A tryptophan, set in a helix just after a run of three lysines, is the most distinctive residue of this site on TrbM, a protein from Gammaproteobacteria. The binder is a helical miniprotein of 93 residues.

Target sequence: MNKFLFILLPLLLTPALSQAEPEVLTGDVRLSCEAILCLSSGTRPGECSPSLSRYFGIHKKKWSDTIKARKNFLKLCPAAEEKGMPDLVNAIANGAGRCDAAYLNKFLYEEKKEQKCRSRGKEEDCWYETYYRIKNELPNYCRAYVNHEWTDLDSSLHYQGKMEWVKKESVAGWNNQGGQWVD

Starting binder sequence: MSDDFSDFLGEEFGGPDELLDYVIKAKTFGALADLLAALRKVAEDNPESAAAFNSLISAIEAGDRERARDAIMEMYWEELDLLVSALVALENQ

Every structure here, and every verdict on whether binding strengthens, weakens or holds, is computed rather than measured. Each variant is made from the incumbent, the best design so far, and compared with it. Substitutions are always in the binder.

Q: Met75, in a loop, only grazes the target's Lys61, Lys62 and Trp63. What does glutamate in place of Met75 do?

A: Predicted binding is greatly reduced, and the variant cannot be placed on the target with confidence. Such light contacts hardly explain the loss, but nearby lysines evidently do not guarantee that an acid will fit.

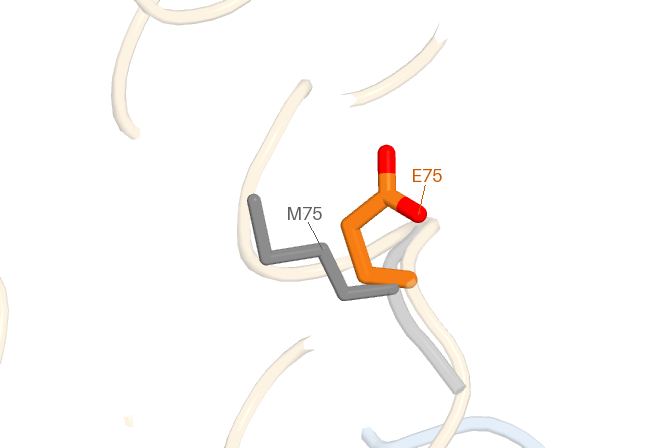
Glutamate in place of Met75, laid onto the earlier pose, with the old side chain gray and the new one orange; target residues, blue in close-ups, are too distant to appear. Only one of the repeated predictions is pictured each time, with dashes for its possible hydrogen bonds; the text follows the consensus of the predictions, so the two can differ.

Q: Met73, in helix 5, rests against the target's Ser64 and hydrogen-bonds to it through the backbone. What about histidine in place of Met73?

A: The predicted effect is negative, and no reliable pose emerges. Histidine has the same backbone groups, so the likely difficulty is its stiffer, more polar side chain.

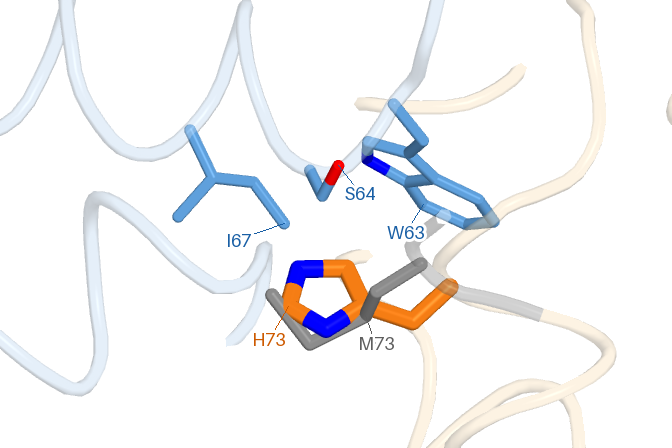
Histidine in place of Met73, with target Trp63, Ser64 and Ile67.

Q: In the binder's loops, Gly14 brushes the target's Asn94 and Gly95, while Tyr76 lies against target Lys61 and Lys62. How does a variant fare with serine in place of Gly14 and aspartate in place of Tyr76?

A: Predicted binding is essentially unchanged, and the incumbent stays. The pose shifts: Ser14 meets target Phe56, and Asp76 keeps only Lys61. The binder's Asp17 gains a backbone hydrogen bond with target Asn94, and its Glu18 reaches target Gly95. Gains and losses may cancel.

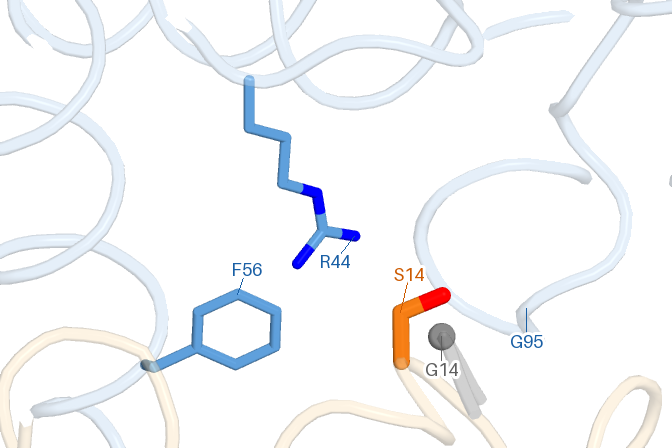
Serine in place of Gly14, with the old binder laid onto the new pose near target Arg44, Phe56 and Gly95.

Q: Gly14 and Met75 both make only glancing contacts. What follows from isoleucine in place of Gly14 together with glutamate in place of Met75?

A: Predicted affinity falls, leaving the binder's position uncertain. The fall is smaller than with Glu75 alone, so isoleucine may compensate in part, though no contacts show how.

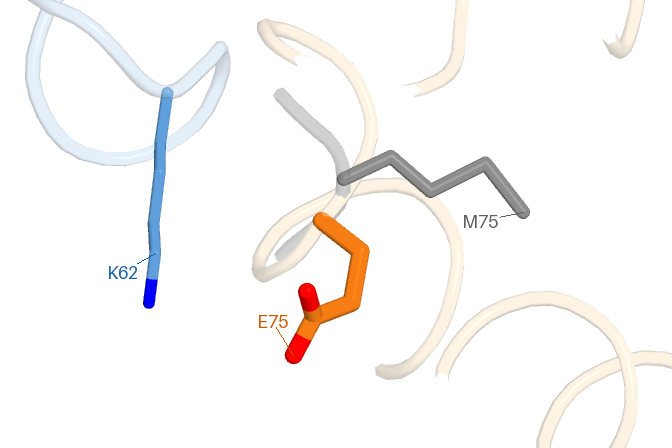
Glutamate in place of Met75, laid onto the earlier pose beside target Lys62.

Q: Glu18, in helix 2, leans on the target's Phe107, and Arg69, in helix 5, hydrogen-bonds to target Asn94. What happens with lysine in place of Glu18 and asparagine in place of Arg69?

A: Predicted binding is reduced, with no dependable model of the complex. Asparagine may be too short to reach Asn94, or the charge reversal may be unwelcome. The two effects cannot be separated.

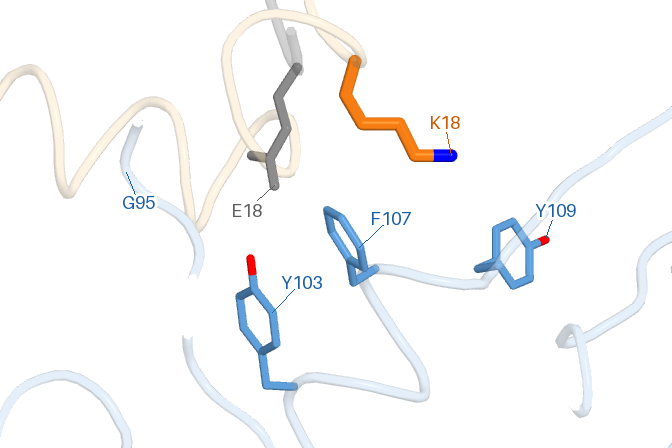
Lysine in place of Glu18, with target Gly95, Tyr103, Phe107 and Tyr109.

Q: Pro16, in helix 2, nestles against the target's Trp63, Ile67 and Asn94, and the preceding Gly15 skims target Trp63, Asn94 and Gly95. What of valine in place of Gly15 and threonine in place of Pro16?

A: The pair has a negative predicted effect and yields no trustworthy pose. Glycine and proline suit a turn into a helix, and two branched side chains could distort that corner.

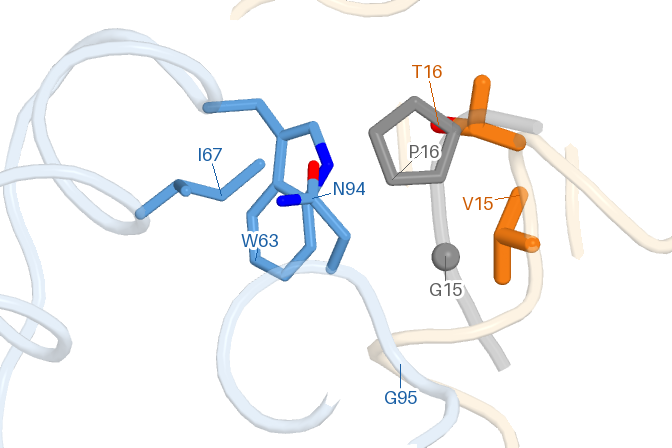
Valine in place of Gly15 and threonine in place of Pro16, with target Trp63, Ile67, Asn94 and Gly95.

Q: Neither Phe13, in a loop, nor Ala31, in helix 3, touches the target consistently. Do serine in place of Phe13 and glutamate in place of Ala31 matter?

A: Predicted affinity rises, and this variant becomes the incumbent. The pose shifts, with Ser13 just reaching target Gly95 and Glu31 lacking a steady partner. The contacts do not explain the gain, and neither substitution can claim it alone.

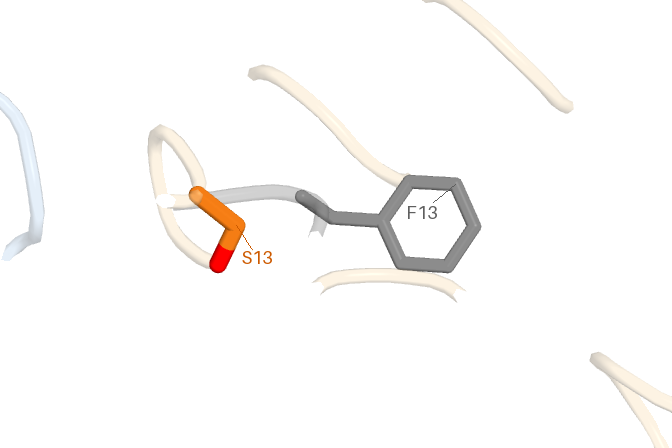
Serine in place of Phe13, with the old binder laid onto the new pose and no target residue near enough to draw.

Q: Trp77, in helix 6, touches the target's His59, Lys61, Trp63 and Thr66, and hydrogen-bonds to His59 and the backbone of Lys60 and Lys61. Binder Pro16 also meets Trp63. What comes of leucine in place of Pro16 and arginine in place of Trp77?

A: The predicted effect is strongly negative, and the binder finds no convincing position. Either substitution could disrupt the packing around target Trp63.

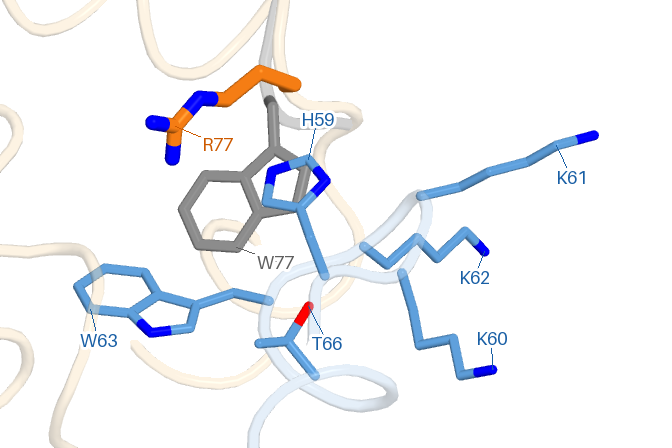
Arginine in place of Trp77, laid onto the earlier pose, with target His59 through Trp63 and Thr66.

Q: Leu9, in helix 1, now only grazes the target's Trp63, while Leu19, in helix 2, presses against it. How do tyrosine in place of Leu9 and lysine in place of Leu19 fare?

A: Predicted affinity falls steeply. In a shifted pose, Tyr9 has no lasting contact, while Lys19 still meets Trp63. A charged side chain is probably a poorer partner for that ring here, though the bulkier tyrosine may share the blame.

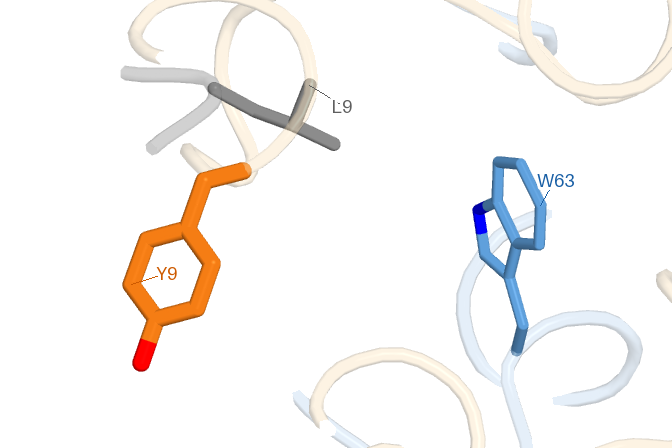
Tyrosine in place of Leu9, with target Trp63.

Q: Pro16 sits among the target's Trp63, Ile67 and Asn94. What does tyrosine in place of Pro16 do?

A: Predicted binding is sharply reduced, and no pose is credible. Together with the threonine and leucine variants, this suggests that the spot suits proline's compact ring and constrained backbone.

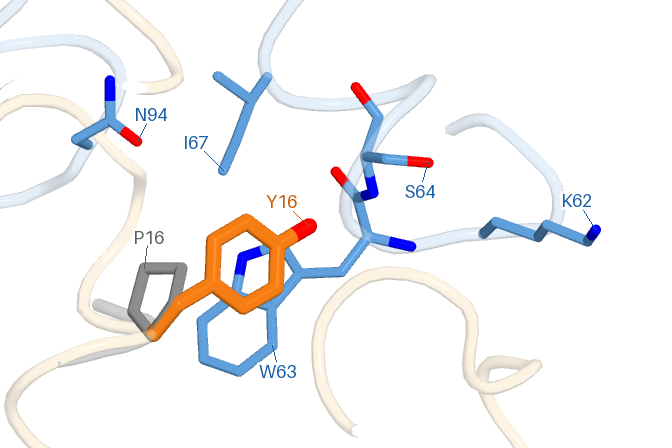
Tyrosine in place of Pro16, laid onto the earlier pose near target Trp63, Ile67 and Asn94.

Q: Gly14 lightly touches the target's Gly95, and Leu19 lies against target Trp63. What about glutamate in place of Gly14 with phenylalanine in place of Leu19?

A: The predicted effect is positive, and both substitutions are carried forward. Phe19 keeps the Trp63 contact, perhaps offering it a broader surface, while Glu14 brushes target Trp63 and Lys106. Farther away, binder Thr28 meets target Tyr128, and binder Glu31 forms a salt bridge with target Lys113.

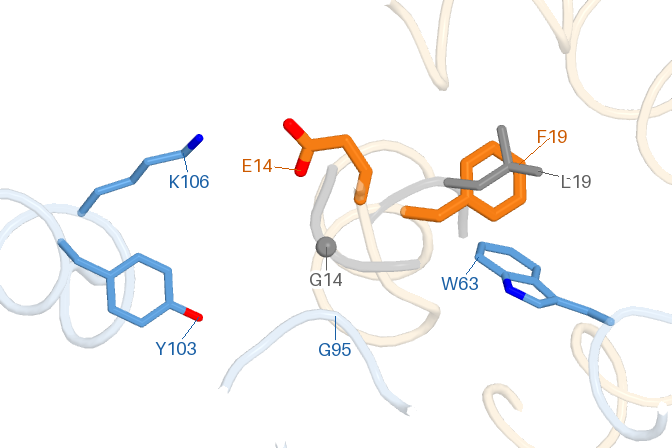
Glutamate in place of Gly14 and phenylalanine in place of Leu19, with target Trp63, Gly95, Tyr103 and Lys106.

Q: With loop residue Thr28 against target Tyr128 and Glu31 paired with target Lys113, what results from glutamine in place of Thr28 and aspartate in place of Glu31?

A: There is a large fall in predicted affinity, and the pose becomes uncertain. Aspartate keeps the charge but may lack the reach, while glutamine may fit Tyr128 less neatly.

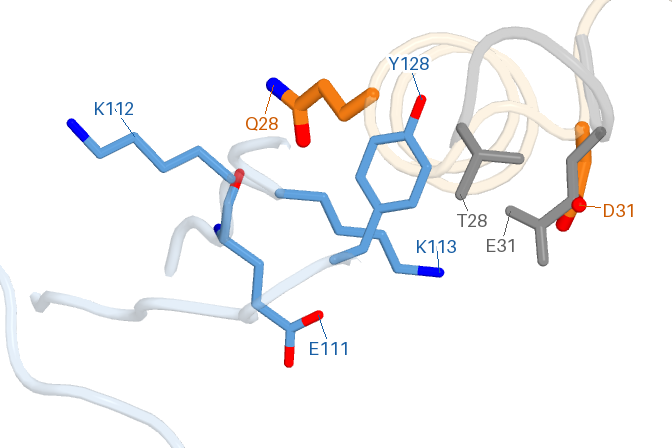
Glutamine in place of Thr28 and aspartate in place of Glu31, laid onto the earlier pose, with target Glu111, Lys112, Lys113 and Tyr128.

Q: Met73 holds the target's Ser64, and Met75 skims target Lys61 through Trp63. What happens with tryptophan in place of Met73 and aspartate in place of Met75?

A: Predicted binding is much reduced, without a reliable placement. This echoes the earlier ring at position 73 and acid at position 75, so both substitutions may contribute.

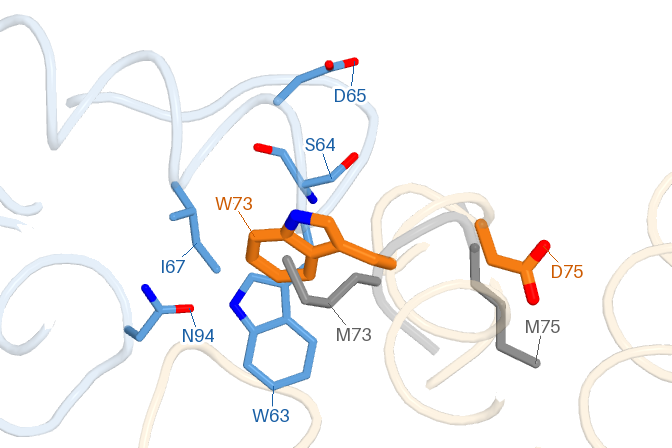
Tryptophan in place of Met73 and aspartate in place of Met75, laid onto the earlier pose near target Trp63, Ser64, Asp65 and Ile67.

Q: Glu14 grazes the target's Trp63 and Lys106, and Glu31 bridges to target Lys113. How does tryptophan in place of both Glu14 and Glu31 fare?

A: The predicted effect is heavily negative, and no clear pose forms. Tryptophan cannot make the salt bridge, and either large ring might crowd the interface.

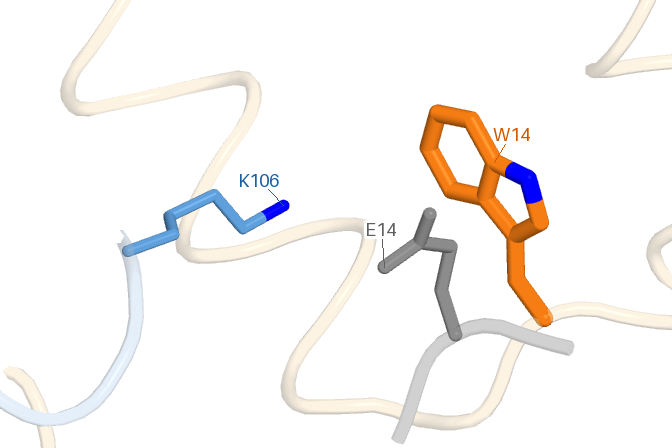
Tryptophan in place of Glu14, with target Lys106.

Q: Trp77 contacts the target's His59, Lys61, Lys62, Trp63 and Thr66, and hydrogen-bonds to its backbone at Lys60 and Lys61. What does arginine in place of Trp77 do alone?

A: Predicted affinity falls a long way, with no secure pose. Arginine can donate hydrogen bonds, but it lacks the broad ring and is probably repelled by the lysines.

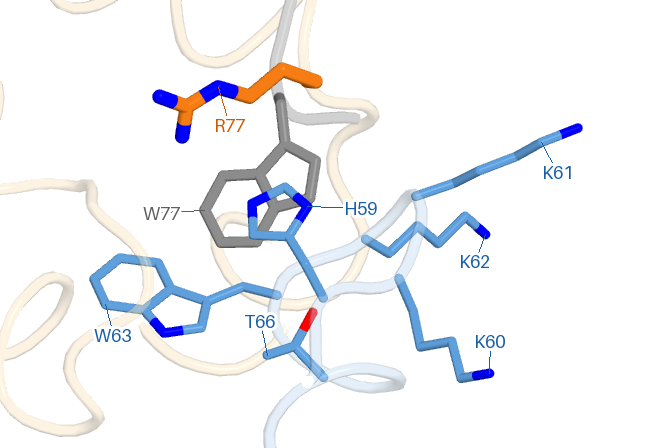
Arginine in place of Trp77, laid onto the earlier pose among target His59 through Trp63 and Thr66.

Q: Phe19 rests on the target's Trp63. What about restoring leucine in place of Phe19 while keeping Glu14?

A: Predicted binding is greatly reduced. Leu19 still touches Trp63, and binder Glu12 even gains a salt bridge with target Arg44. This variant isolates the value of phenylalanine in the incumbent, probably a better fit of ring against ring.

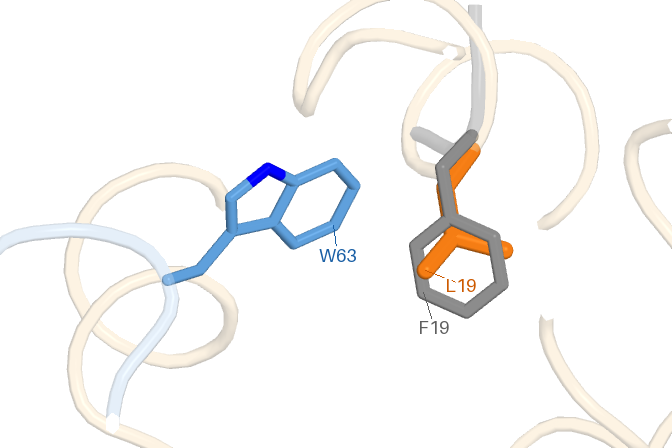
Leucine in place of Phe19, with target Trp63.

Q: Phe29, at the start of helix 3, makes only slight contact with the target's Tyr128. What does proline in place of Phe29 do?

A: Predicted binding is improved, giving a new incumbent. Pro29 settles against Tyr128. Proline is often comfortable at the start of a helix and packs well with aromatic rings, and either property may help.

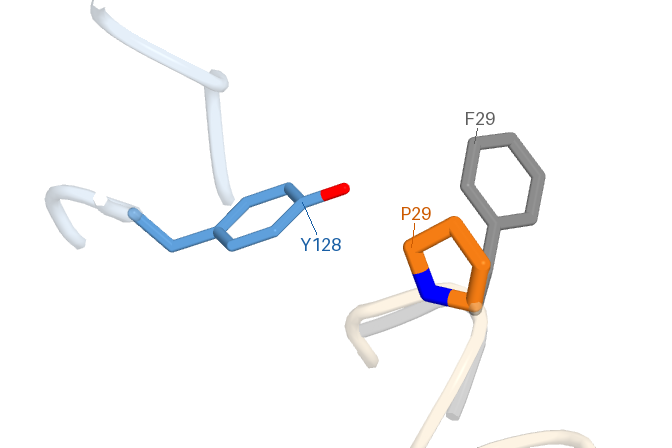
Proline in place of Phe29, with target Tyr128.

Q: Ala33, within helix 3, has no regular target contact, while Trp77 lies along the target's lysine loop and Trp63. What follows from proline in place of Ala33 and phenylalanine in place of Trp77?

A: The predicted effect is strongly negative, and the complex cannot be modelled confidently. Phenylalanine lacks the ring NH that likely bonds to the backbone of target Lys60, and proline inside a helix may kink it. Either could be responsible.

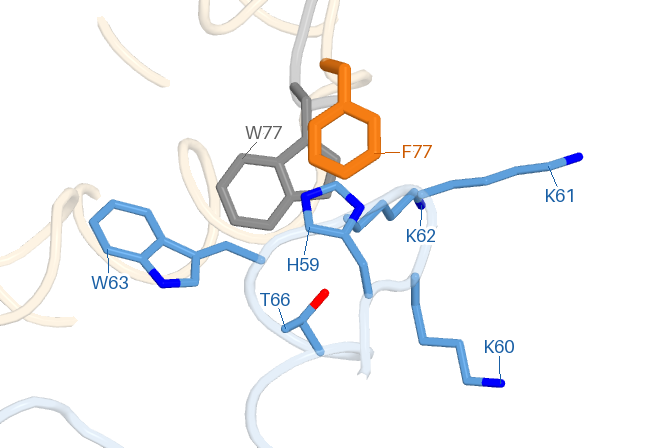
Phenylalanine in place of Trp77, laid onto the earlier pose, with target His59 through Trp63 and Thr66.

The best design overall carries Ser13, Glu14, Phe19, Pro29 and Glu31. Its predicted binding is greatly improved over the start, and its interface is modelled with confidence.

Final binder sequence: MSDDFSDFLGEESEGPDEFLDYVIKAKTPGELADLLAALRKVAEDNPESAAAFNSLISAIEAGDRERARDAIMEMYWEELDLLVSALVALENQ

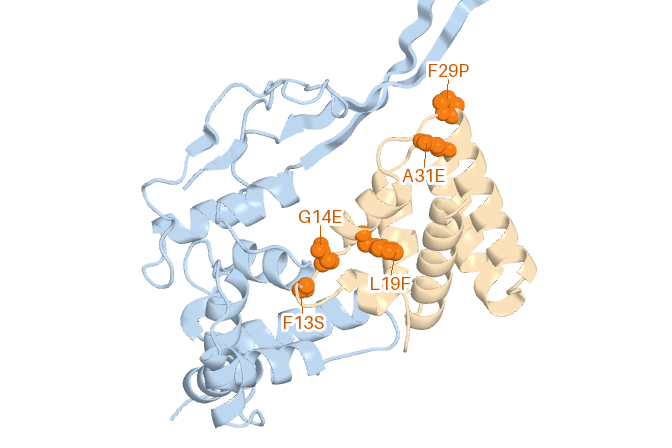
The whole final complex, with the target pale blue, the binder pale orange and side chains that differ from the start as orange spheres.

The predictions favor a binder that surrounds the target's Trp63 with nonpolar side chains: Phe5, Leu9, Ile72 and Leu80, a compact proline at 16 and an aromatic ring at 19. They favor tryptophan at 77, which both packs and hydrogen-bonds along the lysine loop, and flexible methionine at 73 beside target Ser64. Around this core, binder Glu74 pairs with target Lys62, binder Arg69 bonds to target Asn94, and binder Ser13 meets target Phe56. At a second patch, binder Thr28 and Pro29 lie against target Tyr128, with glutamate at 31 reaching target Lys113.

The predictions argue against arginine at 77, tyrosine at 16, rings at 73 and acids at 75. Less certainly, because these substitutions come only in pairs, they also discourage lysine at 19, shortening or removing the acid at 31, and proline in the middle of helix 3.